The target is Microtubule-associated proteins 1A/1B light chain 3C-like, from Atherinomorphae: MAPFEKSMEMTPFKQRKCLATRKDEVCNIRSKFPNKLPVIVERYIREKTLPLLDKTKFLVPSELTLGQFLCLLRNKIALDQTQTLFLLVAERSMSCMSSSMGEIYSRFRDADGFLYITYASQEVFGAPRPAGRPPR

The starting design is a 75-residue minibinder: GSKEEKIKILKKLLKKLENIKGPDPSEEEVDEVFKIAFEVPELADRLLFINLDDLEEAWRDLKKAVKKEIKKLEQ

Computed backbone of the complex, before any changes:
């Protein structure tokens, strides 16, 4: 794998840490913050316009709505009003802004206990294709 | 609320943060910090994006942010 500028990309959290470590991290977070949701937020791997977040792990109150979370995320990455932000959960674009993060967590949390959210400037069709598929 | 109300809220939050012992606040302490901080929009995102990889630094940074906001409002 040829190195390209790693300052421009971040290795996905699941590739940086094994399952046992990720489960241990969730357990530690839940012991210290039992009423909060452990969430991983990452930029879509092919995203070209939105900035990277400086942190991946987030502590989210369960009563927060998706719309409120989106607003806070927009402020964190300093988007102007003309830039669109889409959130993907389990490779699906999420659009119900009145859903609570607790509801989303209970439906879509990973087996490791984290909820994984990806952000992008355009609606996208999920993760990169598996290895061995012909290029398009 | 008013500027004076915001300063009162921030001072209450700072007192709670200063009373947290070590890196391991109790469940009640965490819930109280979240409740108070979400009354101040400038702090809500800091709690959402708290550095879970280094909680001692995270609490220290939150205290610094609260002190800075108080100082800013009192000028």
């Amino acid at each position: 794998m040829a190195p390209f500028e790693k300052s421009m990309e971040m290795t996905p959290f699941k590739q940086r840490k094994c399952l046992a470590t990720r489960k241990d991290e969730v357990c530690n977070i839940r012991s210290k913050f039992p009423n909060k949701l452990p969430v991983i937020v990452e930029r879509y791997i092919r995203e070209k316009t939105l900035p990277l977040l400086d942190k991946t792990k987030f502590l989210v109150p369960s009563e927060l709505t998706l719309g409120q979370f989106l607003c806070l995320l927009r402020n964190k990455i300093a988007l102007d009003q003309t830039q669109t932000l889409f959130l993907l959960v389990a490779e699906r674009s999420m659009s119900c802004m009145s859903s609570s993060m607790g509801e989303i967590y209970s439906r879509f949390r990973d087996a490791d206990g984290f909820l994984y959210i990806t952000y992008a400037s355009q609606e996208v069709f999920g993760a990169p294709r598996p290895a061995g598929r012909p290029p398009r | 609320g008013s500027k004076e109300e915001k300063i009162k809220i921030l001072k209450k939050l700072l007192k709670k943060l200063e009373n947290i012992k070590g890196p391991d606040p109790s469940e009640e302490e965490v819930d109280e910090v979240f409740k108070i901080a979400f009354e101040v929009p400038e702090l809500a995102d800091r709690l959402l994006f708290i550095n879970l990889d280094d909680l001692e630094e995270a609490w220290r940074d939150l205290k610094k942010a609260v002190k800075k906001e108080i100082k800013k409002l009192e000028q």

The site centres on a target strand running from Lys57 to Val60. To one side lie Ile29, Lys32 and a loop spanning Phe33 to Lys36. To the other lie Pro61, Leu64 and a helix bearing Phe69, Leu72, Leu73 and Lys76. All structures and outcomes here are computed predictions about the interface, not measurements.

What does D31S do in the opening round?

Predicted binding is essentially unchanged. In binder helix 2, Asp31 hydrogen-bonds to target Asn35 and forms a salt bridge with Lys36. Serine keeps only a hydrogen bond to Lys36, but binder Glu27 picks up the salt bridge, which may compensate. The starting sequence remains the working design.

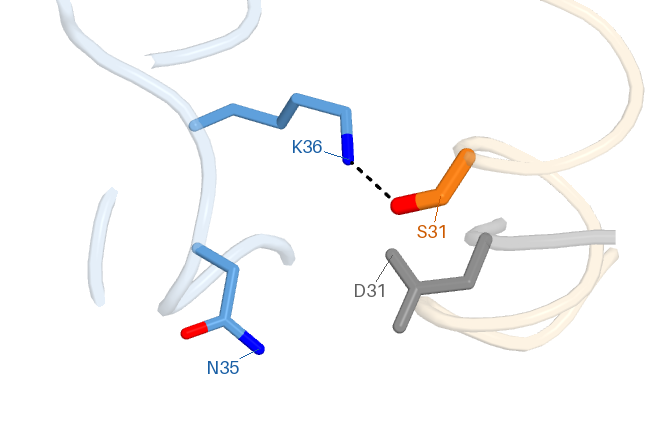
D31S beside target Asn35 and Lys36, with the old side chain gray, the new one orange and target residues blue. These views use one predicted model apiece and draw its polar contacts as dashes; the text follows the consensus of the predictions, so the two can differ.

How does P25E+F34L fare?

Predicted affinity decreases, and the binder cannot be placed reliably. Its loop residue Pro25 has no consistent contact, whereas Phe34 in helix 2 rests on target Lys36, Leu59 and Pro61. Losing that ring is a plausible cause, though neither mutation is tested alone.

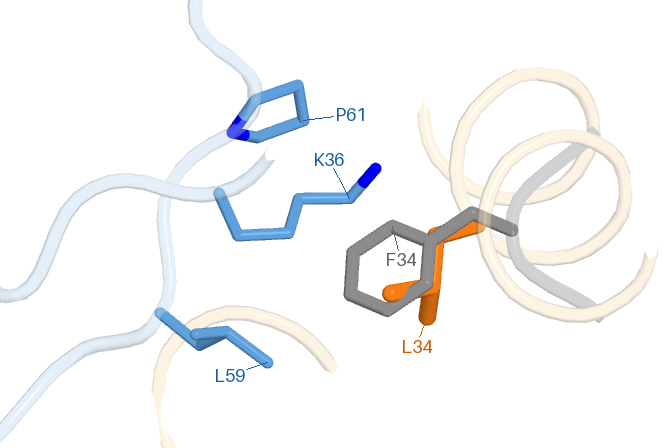
F34L with target Lys36, Leu59 and Pro61.

What about E27P?

This variant is predicted to bind better and becomes the working design. Proline keeps the glutamate's contact with target Pro34 but gives up Asn35, and some packing elsewhere disappears. The contacts do not explain the gain; proline may steady the start of binder helix 2.

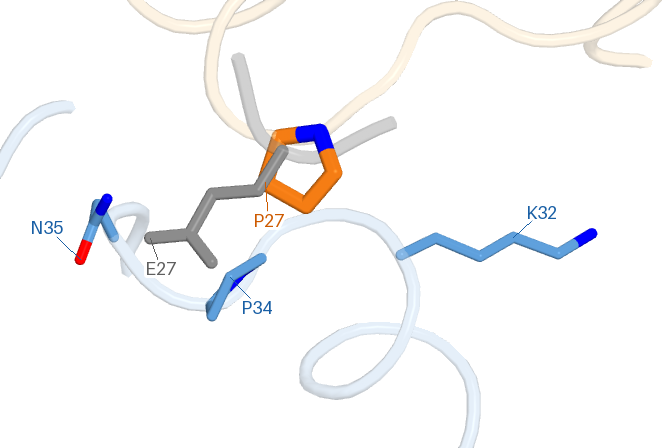
E27P near target Lys32, Pro34 and Asn35.

What follows from D24M+D45E+N51T+D53S?

Predicted binding is much weaker, with no dependable pose. Binder Asp45 and Asn51 only graze the target, but the loop residues Asp24 and Asp53 form salt bridges with target Lys32 and Lys57. Removing those charges may hurt, although the mutations cannot be separated.

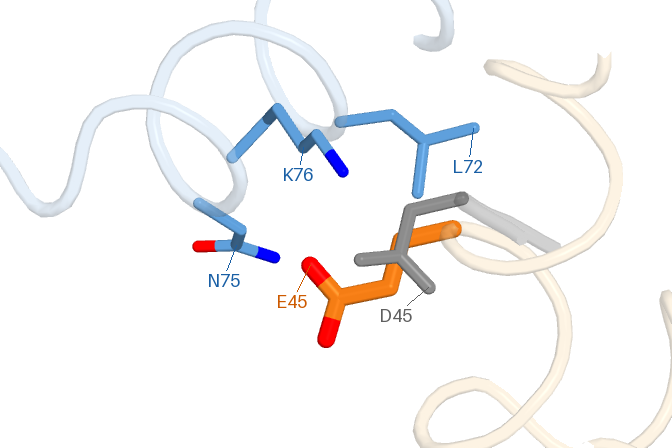
D45E near target Leu72, Asn75 and Lys76.

And P27M+L55G?

Predicted affinity decreases sharply, and the binder's position becomes uncertain. It loses the proline against target Pro34 and the helix 4 leucine against target Lys32 and Phe33. Glycine offers no side chain and tends to loosen helices, so it could contribute.

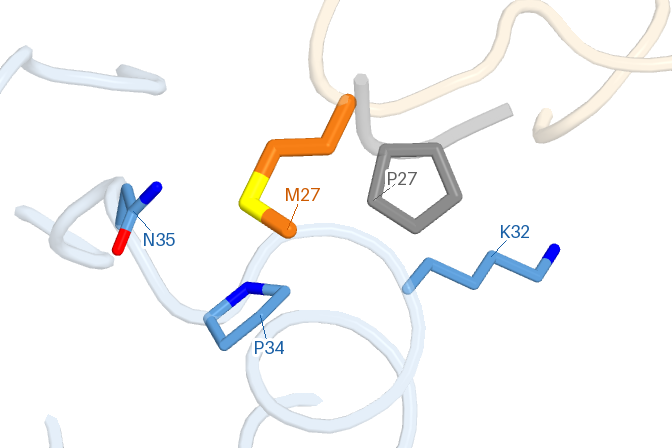
P27M beside target Lys32, Pro34 and Asn35.

Does L48I make a difference?

Predicted binding stays about level, so leucine remains. This binder helix 3 position makes a backbone hydrogen bond with target Leu59. Isoleucine preserves the bond and the contact with target Leu72 while trading Val60 for Phe58, apparently an even exchange.

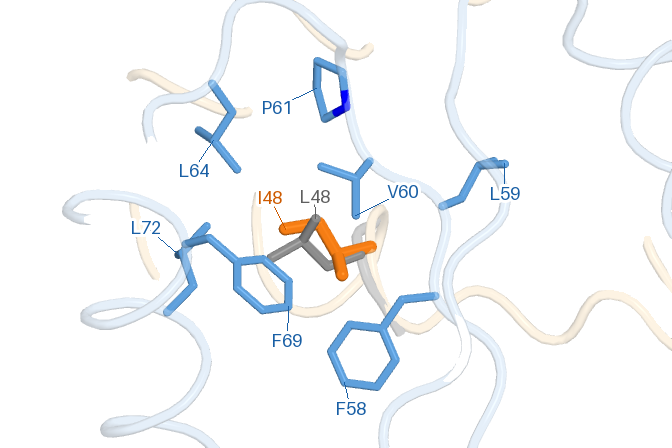
L48I among target Phe58, Leu59, Val60 and Leu72.

Where does D31Q+I50N lead?

The variant is predicted to bind far worse and has no trustworthy pose. Glutamine lacks the charge that pairs binder Asp31 with target Lys36. Asparagine puts a polar group where the binder's loop residue Ile50 covers hydrophobic target Leu59. Either could matter.

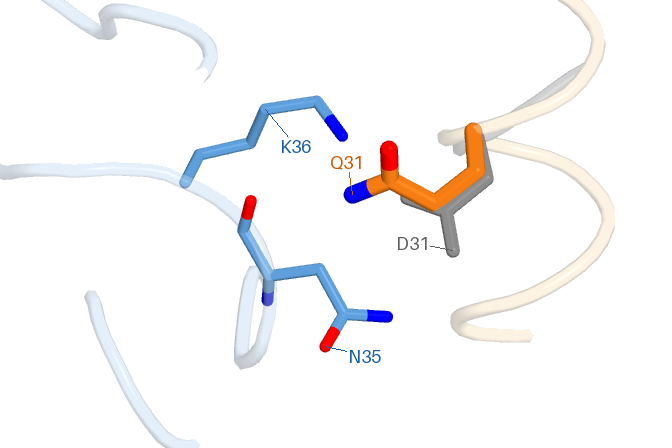
D31Q near target Asn35 and Lys36, with the variant overlaid on the earlier design's pose.

What happens with L48Y?

Predicted binding is reduced. Tyrosine keeps target Leu72 and reaches Pro61 and Leu64, but loses Val60 and the backbone bond to Leu59. Binder Phe38 and Ala44 also leave target Leu72. The ring seems too bulky to sit as leucine does.

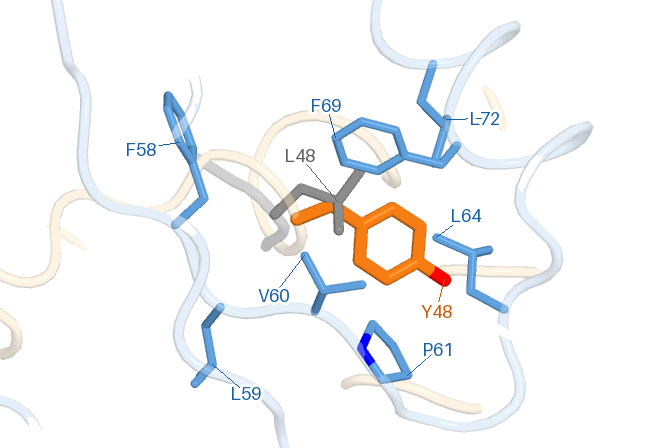
L48Y among target Leu59, Val60, Pro61, Leu64 and Leu72.

How does the design respond to K16L+D45F?

Predicted affinity increases, and both mutations are carried forward. Binder position 16, in helix 1, makes no lasting contact before or after. In helix 3, Asp45 only brushes target Lys76, while Phe45 lies against Phe58, Leu72, Leu73 and Lys76. Binder Leu48 also gains target Phe69. Covering this hydrophobic patch probably helps, though D45F is not isolated.

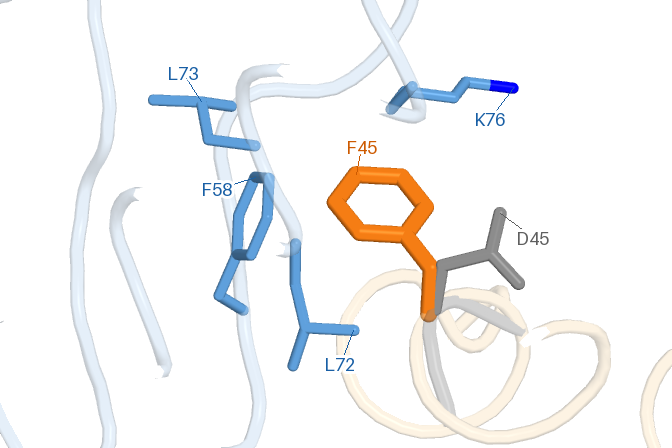
D45F against target Phe58, Leu72, Leu73 and Lys76.

What is the effect of D31K?

Predicted binding is far weaker, and no convincing pose emerges. Binder Asp31 engages target Asn35 and Lys36, so lysine likely turns attraction into repulsion. Neutral serine was tolerated earlier, albeit with binder Glu27 still available to pair with target Lys36.

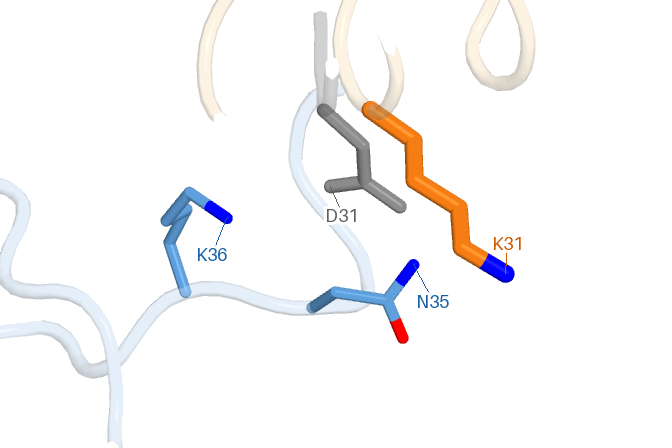
D31K beside target Asn35 and Lys36.

What comes of D24L+D31S+F45I+F49Y?

Predicted affinity decreases steeply, leaving the pose unresolved. Binder Asp24 has no regular contact by now. The other mutations remove the salt bridge to target Lys36, shrink the side chain on the Leu72 patch, and add a hydroxyl to binder Phe49, which touches target Leu53, Asp54, Lys55 and Phe58. Their separate effects are unknown.

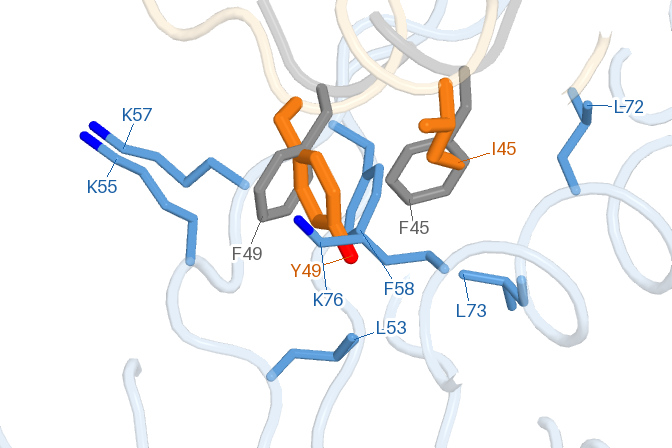
F45I+F49Y near target Leu53, Lys55, Phe58, Leu72 and Lys76.

How does D53H compare?

It is predicted to bind worse. Binder Asp53 forms a salt bridge with target Lys57, which histidine hardly reaches. Binder Phe45 and Leu48 also lose target Phe58 and Phe69, respectively. The charge pair may help hold the neighbouring interface in place.

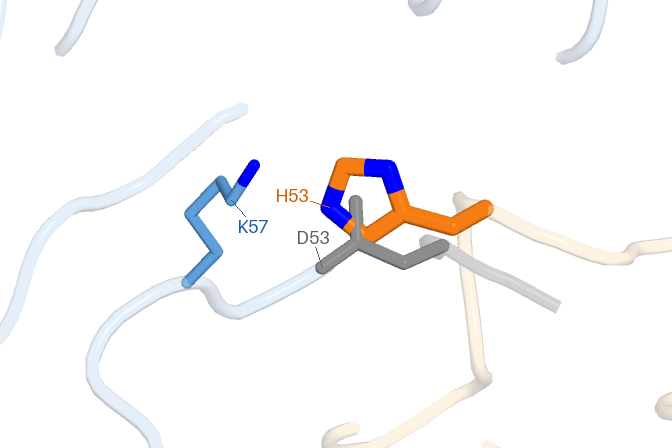
D53H beside target Lys57.

What does F49S bring?

Predicted binding is improved, and serine joins the working design. At the end of binder helix 3, it keeps target Lys55 and Phe58 but drops Leu53 and Asp54. No contact is gained to explain this. With binder Phe45 now nearby, a smaller residue may relieve crowding.

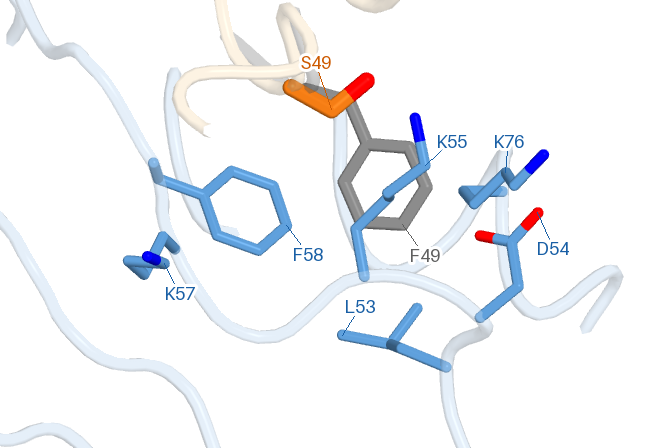
F49S near target Leu53, Asp54, Lys55 and Phe58.

How does L48F+L55F turn out?

Predicted binding is greatly reduced. Binder Phe48 keeps the backbone bond to target Leu59 but exchanges Val60 and Phe69 for Pro61 and Leu64, much as tyrosine shifted. Binder Phe55 retains target Lys32 and Phe33, while binder Leu52 loses Phe33. Either ring may be too large.

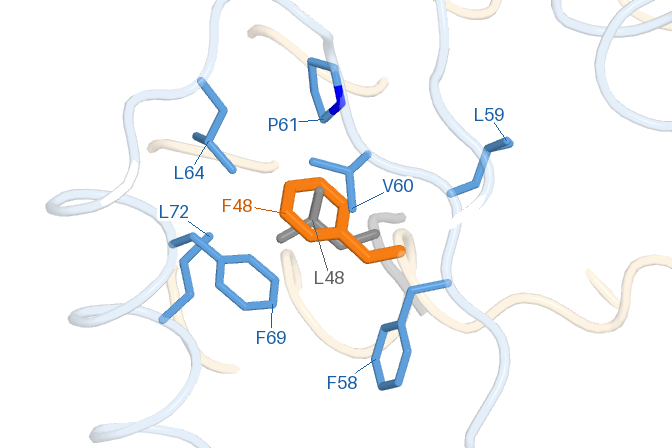
L48F among target Leu59, Val60, Pro61, Leu64 and Phe69.

What about P27V+F34M+F38Q+N51Q?

The variant is predicted to bind much worse, without a credible pose. Binder Asn51 scarcely meets target Lys55, but helix 2 loses its proline against target Pro34 and both rings around target Pro61. Those losses plausibly weaken the packing, though none is isolated.

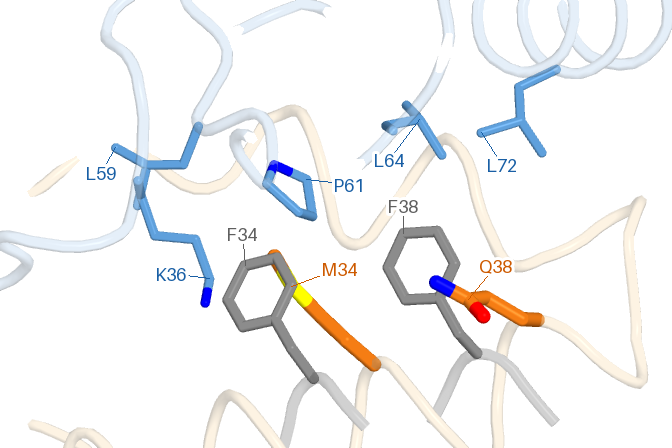
F34M+F38Q near target Lys36, Leu59, Pro61 and Leu64.

What happens under L47F+S49L?

Predicted affinity decreases substantially, and the pose moves. In binder helix 3, Phe47 loses leucine's faint contact with target Leu59, while Leu49 leaves target Lys55 and reaches Phe69 and Leu72. Binder Phe34 loses target Leu59, and Phe45 loses target Phe58. The added bulk may displace better-fitting neighbours.

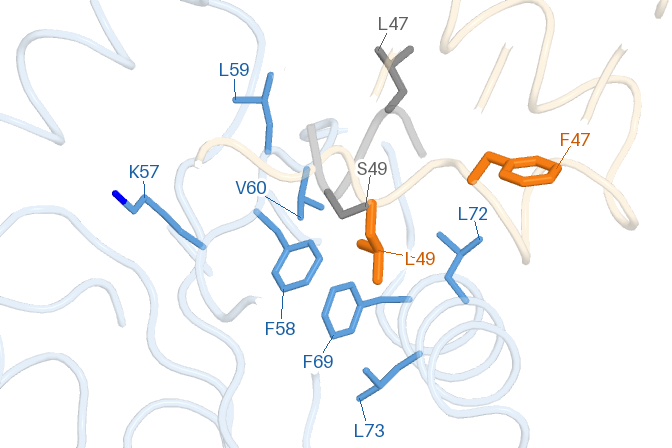
L47F+S49L near target Phe58, Leu59, Phe69 and Leu72.

And G1P+N19S+F34Y+L48I?

Predicted binding is stronger, and all four mutations are kept. Binder positions 1 and 19 make no stable target contact. Tyr34 keeps target Lys36 and Pro61, and hydrogen-bonds to the backbone of Leu59 in place of packing against it. Binder Ile48 retains its backbone bond and trades target Leu72 for Phe58, while binder Phe38 gains Leu72. Since L48I alone was neutral earlier, the tyrosine bond is an attractive but unproven explanation.

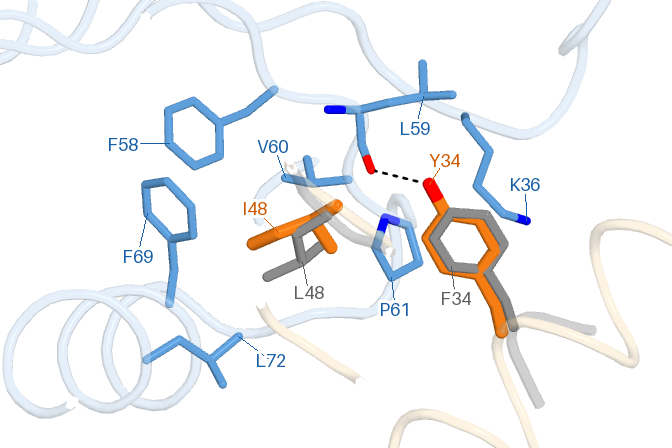
F34Y+L48I among target Lys36, Phe58, Leu59, Val60 and Pro61.

That round gives the best design, predicted to bind far better than the start, with a confidently modelled interface: PSKEEKIKILKKLLKLLESIKGPDPSPEEVDEVYKIAFEVPELAFRLISINLDDLEEAWRDLKKAVKKEIKKLEQ

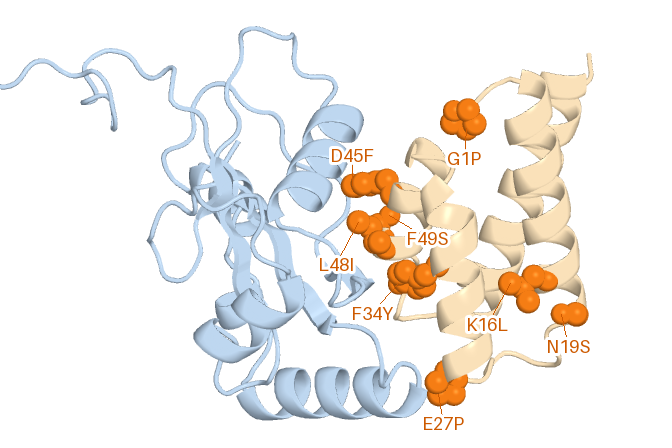
The final complex, with the target pale blue, the binder pale orange and side chains that differ from the start as orange spheres.

What does this target want from a binder?

The predictions favor a hydrophobic core flanked by acidic residues. Binder position 48 suits leucine or isoleucine, with its backbone bonded to target Leu59. The best design surrounds it with aromatics: Tyr34 bonding to that same strand, Phe38 over target Pro61 and Leu64, and Phe45 over target Phe58 and Leu72. Binder Val30, Leu55 and Trp59 cover target Phe33, and binder Leu52 meets target Ile29 and Leu59.

At the edges, the predictions favor binder Asp31 facing target Lys36, Asp53 facing target Lys57 despite nearby Glu25, proline at 27 and a small serine at 49. They argue against a positive charge at binder position 31, histidine at 53 and aromatic rings at 48. Less certainly, because those mutations came in combinations, they also discourage removing the rings at 34, 38 and 45.